The target is a bacterial galactosyldiacylglycerol synthase, or possibly one domain of it: MEVRISDKATGASIGSVSREEFQFLVNQLEEESSTDADYFIDTATIDMLEDNGGSAMLVAILRAAVGESEGIDISWQQT

The starting binder is a nanobody: QVQLVESGGGLVQAGDSLRLSCAASGRTVSSFAMAWFRQAPGKEREFVAAISRRGGFTYYADSVRGRFTISKDNAKNTVNLRMNSLKSEDTAIYYCAASEDNILDPDKWEEVADYWGQGTQVTVSS

Here is the predicted structure of the unmutated complex.
Amino acid sequence: MEVRISDKATGASIGSVSREEFQFLVNQLEEESSTDADYFIDTATIDMLEDNGGSAMLVAILRAAVGESEGIDISWQQT
Amino acid sequence: QVQLVESGGGLVQAGDSLRLSCAASGRTVSSFAMAWFRQAPGKEREFVAAISRRGGFTYYADSVRGRFTISKDNAKNTVNLRMNSLKSEDTAIYYCAASEDNILDPDKWEEVADYWGQGTQVTVSS
Repeated sequence: MEVRISDKATGASIGSVSREEFQFLVNQLEEESSTDADYFIDTATIDMLEDNGGSAMLVAILRAAVGESEGIDISWQQT
Repeated sequence: QVQLVESGGGLVQAGDSLRLSCAASGRTVSSFAMAWFRQAPGKEREFVAAISRRGGFTYYADSVRGRFTISKDNAKNTVNLRMNSLKSEDTAIYYCAASEDNILDPDKWEEVADYWGQGTQVTVSS
């Protein structure tokens, strides 16, 4: 069972993550959120995820999705 | 000393909807990741749904995804389970659980759950 991550603005899939990788994202991203699931991912966020033990696959799909942009909002869907 | 009390169970017909509530006392529901489990007669207790501490993330068992919705109501200090399109297979005692860890992974929930409710019966007749 996997979770699909998408660019919220475009709907484009950026990849699938395992339940463990999804749990890691929850642990890293929610602590400062006060409301609904709008999670902005930029290069600094990805660097933090990598520093905190994010898997190589997770880091790679997020880096590819952000590319040269200032960052993206992500959404997710269980598959 | 945290207590969880489930309510809203009952006897319904297949296709009906039902809404369960889990009232927390002692601490706010925003302090915990919260989950629903269920146990049918003769079966092991199984994960149904979970919601993260701040409510930004949810996770559902495949058998209920698309039909059930977990949510929190901070004003009432409850976690709720809205159950649509009920099937006879949904018949079970439903338990609320809370964890101080921000856990959603079904495989880890029973190990890290700090508090459990006593359960509420849901019976779906065909």

The nanobody's CDR2 loop meets target E30 and a hydrophobic patch of F22, V26, Y39 and W76, while CDR3 lies against the helix carrying R19 and Q23. Numbering is sequential along each chain. Below, positions 52–65 and 102–107 are the binder's, and all others are the target's.

Every structure and binding effect here is computed, not measured. Each mutant builds on the working design, the best so far, and is discarded unless noted.

## Mutant 1: G55K

Problem: G55 hydrogen-bonds to target E30 through its backbone. Say we engineer in G55K: gain, loss or no real change?

Solution: A predicted loss. Lysine reaches target L29, D36 and Y39, but neighboring G56 loses its backbone bond to E30, suggesting a distorted loop.

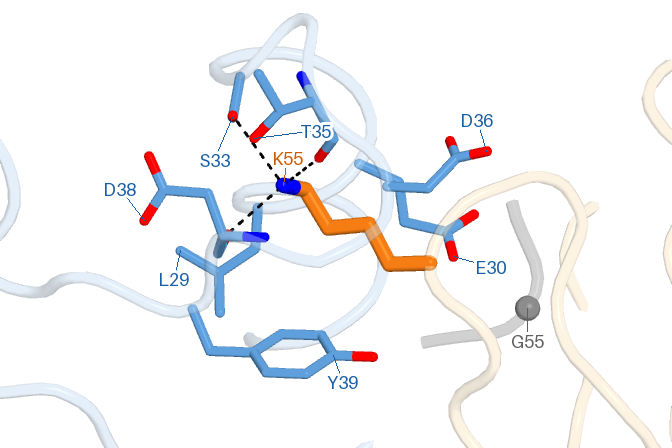
G55K near target E30 and Y39, with the old binder overlaid on the new pose (old side chain gray, new orange, target residues blue). Each close-up shows one of several predicted models, with close polar atoms joined by dashes; a bond that most other predictions lack is treated as absent in the text.

## Mutant 2: R53H

Problem: R53 also holds target E30 through its backbone. With R53H, would the complex be more or less stable?

Solution: About equally stable, as modelled. Histidine keeps that bond, which probably needs no particular side chain, though R54 lets go of target S33.

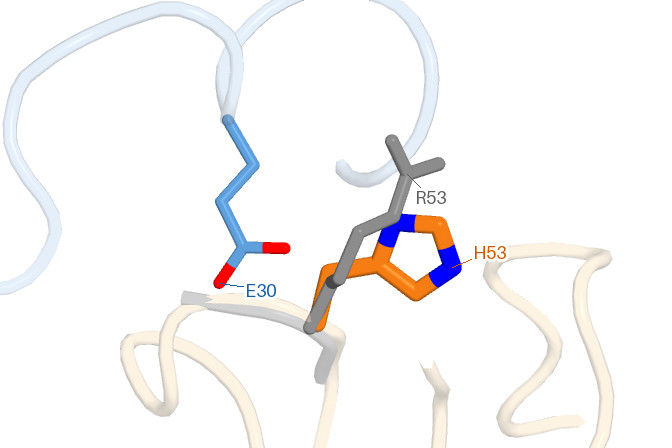
R53H beside target E30.

## Mutant 3: F57Y

Problem: F57 nestles against target F22, V26, E30, Y39 and W76. Is the F57Y mutant a stronger or weaker binder?

Solution: Far weaker in the prediction, with no reliable pose. The largely hydrophobic patch may not accommodate a hydroxyl.

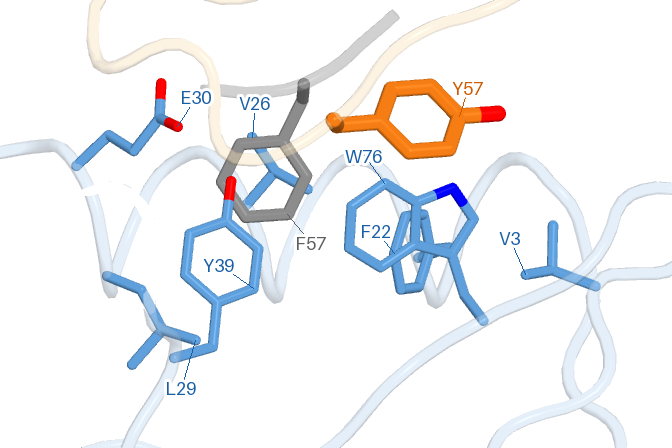
F57Y among target F22, V26, Y39 and W76.

## Mutant 4: S52K

Problem: S52 hydrogen-bonds to target E30. Does the binder attach better after S52K?

Solution: No, it is predicted to attach far less well, and its placement is uncertain. Despite its complementary charge, lysine is probably too long to replace serine.

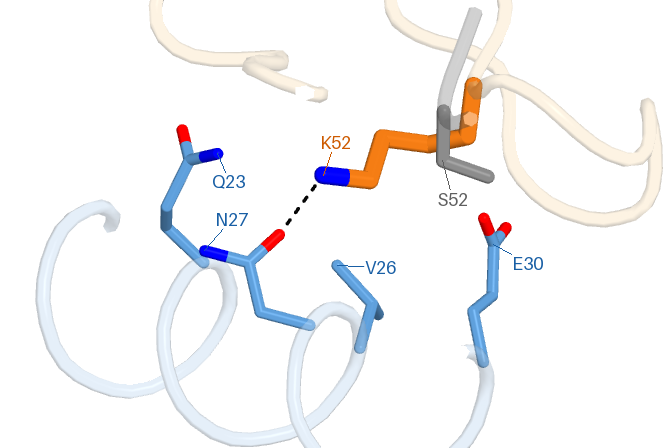
S52K near target V26, N27 and E30.

## Mutant 5: D107N

Problem: D107 forms a salt bridge with target R19. Briefly, what does D107N do to binding?

Solution: Essentially nothing, by prediction. Asparagine only grazes R19, so the bridge seems to contribute little.

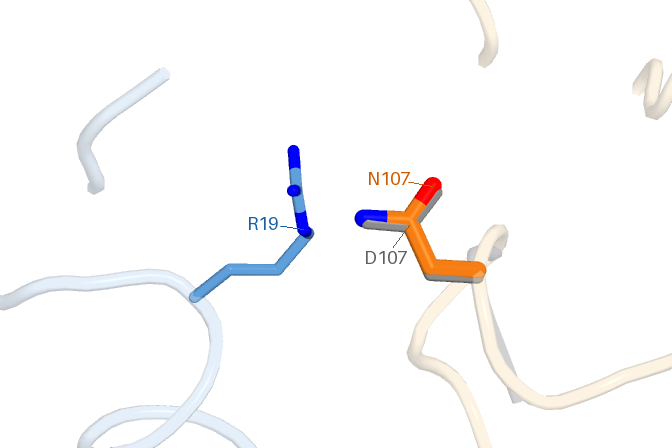
D107N beside target R19.

## Mutant 6: G56Y, Y59T, N102H

Problem: G56 bonds to target E30, Y59 rests on M1, R19, F22 and Q78, and N102 bonds to Q23 and E30. Which way do these mutations push binding?

Solution: Sharply downward in the model, leaving no trustworthy pose. Lost aromatic packing or crowding around E30 could be responsible.

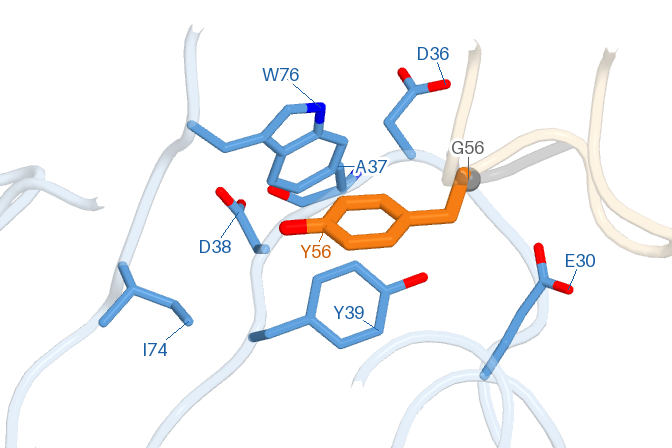
G56Y overlaid on the earlier pose, near target E30, Y39 and W76.

## Mutant 7: G56T, F57L, D105N

Problem: The G56 and D105 backbones bond to target E30 and Q23 respectively, and F57 fills the hydrophobic patch. Say we make all three mutations: gain, loss or neither?

Solution: A computed loss. T56 adds hydrogen bonds to E30 and Y39, and N105 touches R19, but L57 misses F22 and E30. The thinner packing may outweigh the additions.

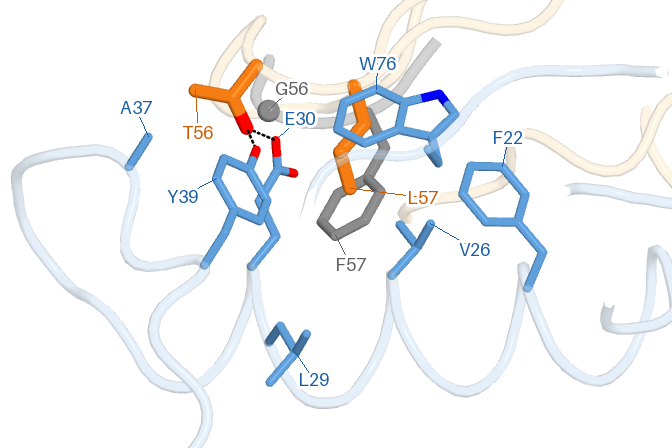
F57L and G56T near target F22, E30, Y39 and W76.

## Mutant 8: G56S, N102L, I103Y

Problem: G56 and N102 bond to target E30, while N102 and I103 contact Q23. Would these mutations make the complex more or less stable?

Solution: Much less stable, as predicted. S56 bonds to E30 and Y39, but L102 and Y103 only skim the helix, G55 releases E30, and Y59 leaves R19 and F22. The damage appears widely spread.

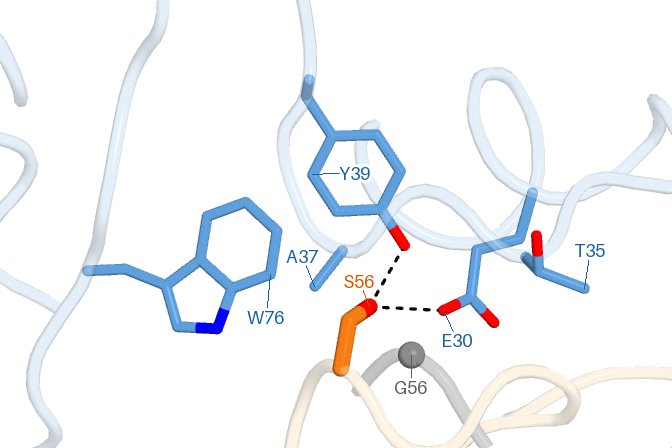
G56S near target E30 and Y39.

## Mutant 9: R54Y

Problem: R54 contacts target E30 and bonds to the backbone of S33. Is the R54Y mutant stronger or weaker than the working design?

Solution: Stronger, by prediction, and R54Y is carried forward. Tyrosine keeps the backbone bond to E30 and lies along E30, E31 and E32. Even on this acidic loop, broad packing seems worth more than a positive charge.

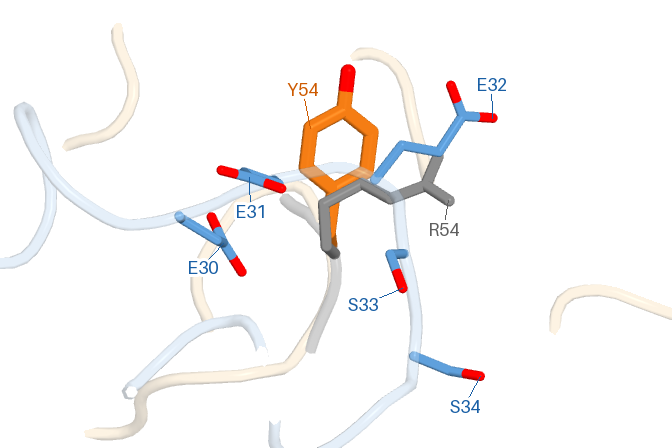
R54Y along target residues E30 to S34.

## Mutant 10: Y54F

Problem: Y54 now covers target E30 to E32. Does the binder attach better after Y54F?

Solution: No, modelled binding is about as before. Phenylalanine makes the same contacts, suggesting that the ring does the work.

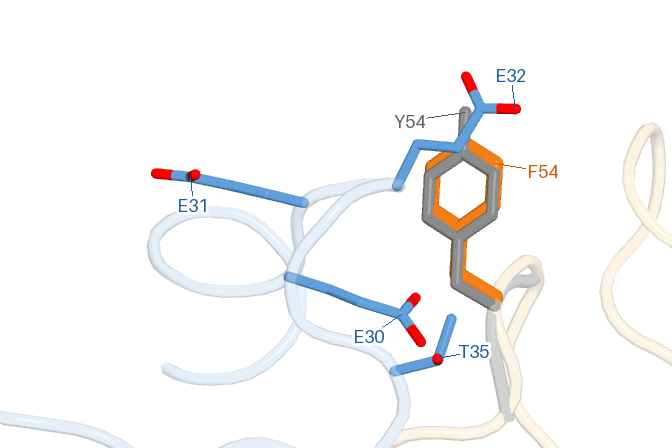
Y54F beside target E30, E31 and E32.

## Mutant 11: Y59R, P106F, D107P

Problem: Y59 contacts target E2, R19, F22 and Q78. P106 brushes R19, and D107 pairs with its charge. In brief, what happens to binding?

Solution: It is predicted to suffer badly. P107 rests on R19, but F106 finds no lasting contact and R59 scarcely reaches R19 or Q78. Losing the Y59 ring is one plausible cause.

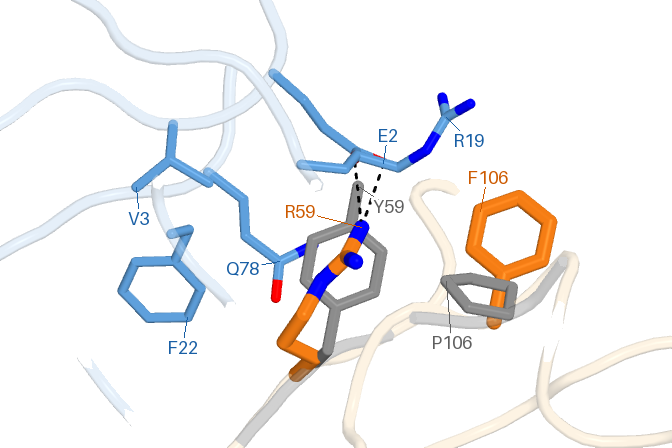
Y59R and P106F with target R19, F22 and Q78.

## Mutant 12: R53W, G56P, I103N

Problem: R53 grazes target E30, G56 bonds to it, and I103 leans on Q23. In which direction do these mutations push binding?

Solution: Steeply downward in the prediction, with no dependable pose. Proline has no backbone NH to offer E30, which may contribute.

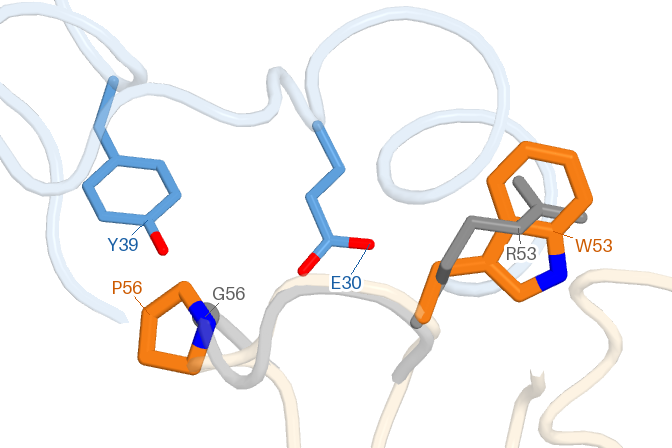
G56P and R53W overlaid on the earlier pose, near target E30 and Y39.

## Mutant 13: F57Y

Problem: F57 still occupies the target's hydrophobic patch. Say we introduce F57Y with Y54 present: gain, loss or no change?

Solution: A large predicted loss. Tyrosine keeps the packing and adds a hydrogen bond to target Y39, so the contacts don't explain it. Burying the hydroxyl may cost more than that bond repays.

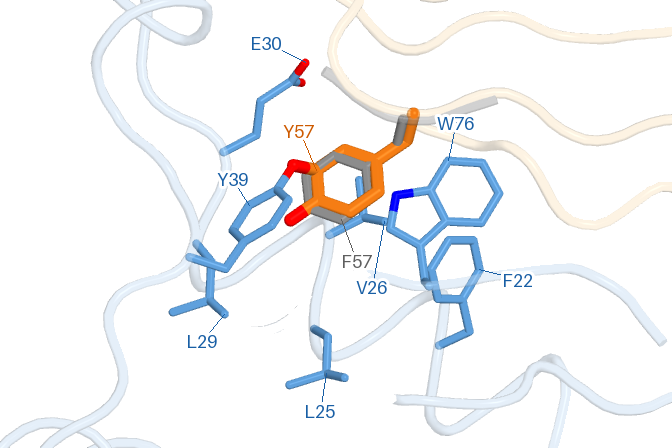
F57Y among target F22, V26, Y39 and W76.

## Mutant 14: S52K

Problem: S52 still bonds to target E30. If S52K joins Y54, is the complex more or less stable?

Solution: Far less stable, as computed, and no convincing pose emerges. Again, lysine probably lacks room.

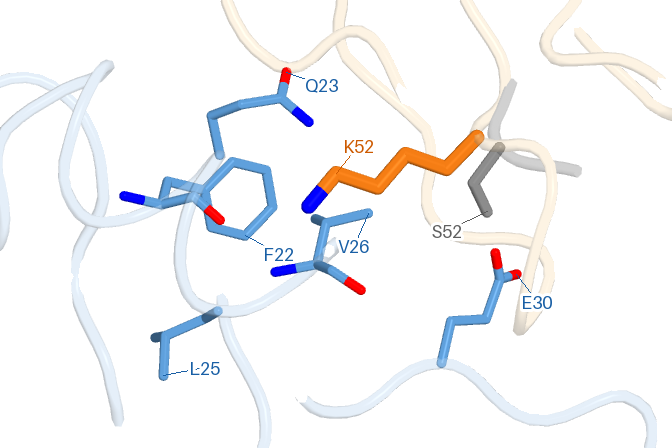
S52K overlaid on the earlier pose, near target V26 and E30.

## Mutant 15: N102S, P106E, D107G

Problem: N102 links target Q23 and E30, while P106 brushes R19 and D107 forms a salt bridge with it. Is this mutant stronger or weaker?

Solution: Much weaker in the model, with its placement unresolved. Serine may fall short of E30, and removing proline while adding glycine may loosen CDR3.

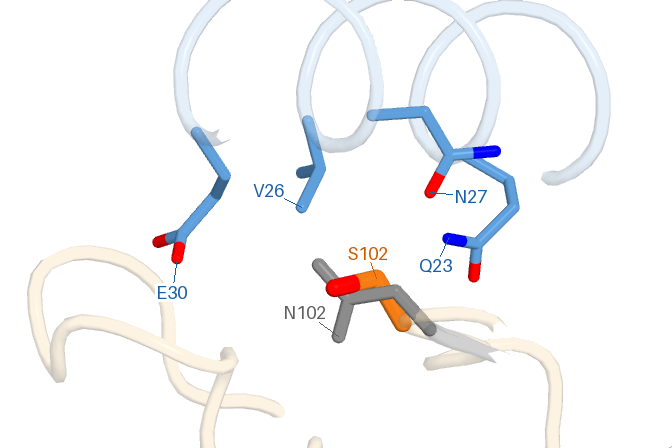
N102S near target Q23 and E30.

## Mutant 16: Y54M, F57D, L104Y

Problem: Y54 lines the target's acidic loop, F57 fills its hydrophobic patch, and the L104 backbone bonds to Q23. Does this mutant attach better?

Solution: No, predicted attachment is far poorer, without a credible pose. Putting aspartate among hydrophobic residues and beside E30 is a likely culprit, though it isn't tested alone.

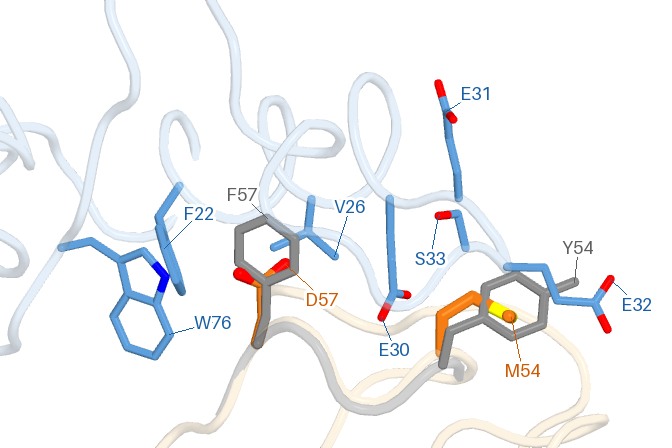
F57D and Y54M overlaid on the earlier pose, near target F22, E30, E32 and W76.

## Mutant 17: G56H, T58Y, D105Q

Problem: G56 bonds to target E30, and T58 hardly reaches F22, W76 and Q78. D105 bonds to Q23 and pairs with R19, but sits near negatively charged E20. Briefly, what do these mutations do to binding?

Solution: They improve it in the prediction, and all three are kept. H56 retains the E30 bond, touches S34 and bonds to Y39. Y58 rests against W76, and Q105 against E20 and Q23. Added packing and relief of charge repulsion may both help, but no single mutation can claim the credit.

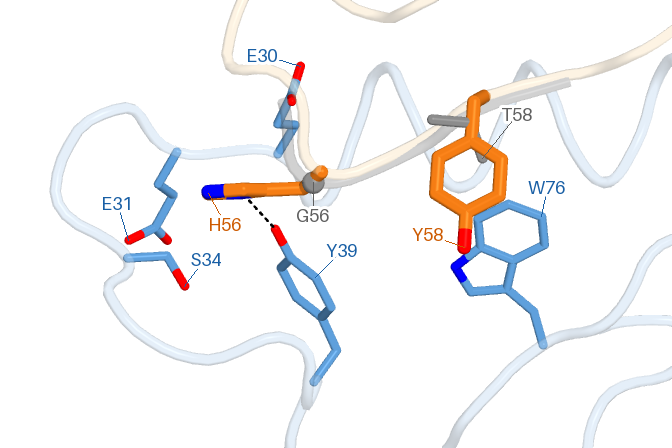
G56H and T58Y near target E30, S34, Y39 and W76.

## Mutant 18: Y54F

Problem: Y54 still lies along target E30 to E32. Which way does Y54F push binding in the new working design?

Solution: Nowhere much, by prediction. The ring's contacts persist and I103 settles back against target Q23. The hydroxyl again looks dispensable.

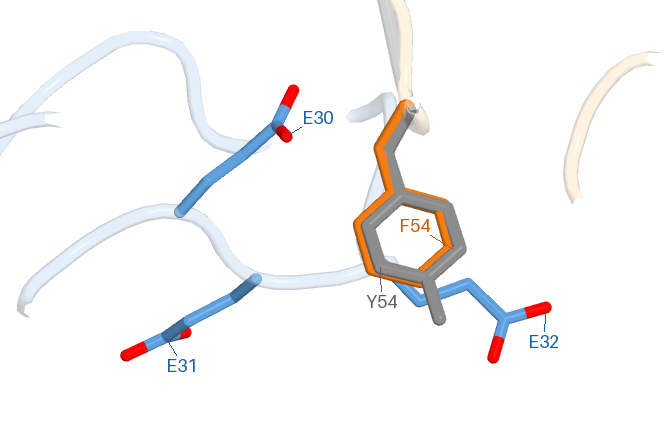
Y54F beside target E30, E31 and E32.

## Mutant 19: I103Q

Problem: I103 makes only glancing contact with target Q23. Say we engineer in I103Q: gain, loss or no real change?

Solution: A predicted gain, and the mutation stays. Glutamine also just brushes Q23, while L104 gains contact with V26 and Q105 loses its backbone bond to Q23. These shifts offer no clear explanation.

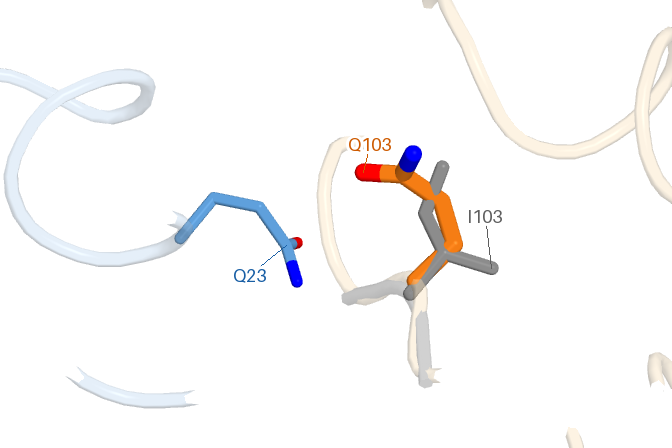
I103Q beside target Q23.

## What this target wants

The best design carries R54Y, G56H, T58Y, I103Q and D105Q, and is predicted to bind far better than the start: QVQLVESGGGLVQAGDSLRLSCAASGRTVSSFAMAWFRQAPGKEREFVAAISRYGHFYYYADSVRGRFTISKDNAKNTVNLRMNSLKSEDTAIYYCAASEDNQLQPDKWEEVADYWGQGTQVTVSS

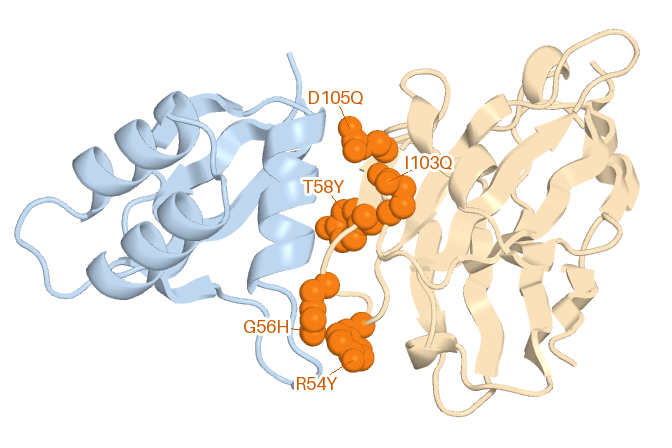
The final complex, with the target pale blue, the binder pale orange and mutated side chains as orange spheres.

The predictions favor surrounding target E30 with hydrogen bonds from a small S52, a polar N102 and the backbone of positions 54–56, with glycine at 55. Aromatic rings supply much of the packing: tyrosine or phenylalanine at 54 on the acidic loop, F57 in the hydrophobic patch, and Y59 against R19, F22 and Q78. Framework residues Y60 and R65, never mutated, hold the target's C-terminal end.

Along the helix, L104 covers target F22 and V26, glutamine is favored over isoleucine at 103, and the charge at 107 appears optional. H56, Y58 and Q105 are supported only as a set.

The predictions disfavor lysine at 52 or 55, despite the acidic residues nearby, and even one added hydroxyl at 57. Every combination that replaces Y59 or N102 also fares much worse, so keeping both is the cautious choice.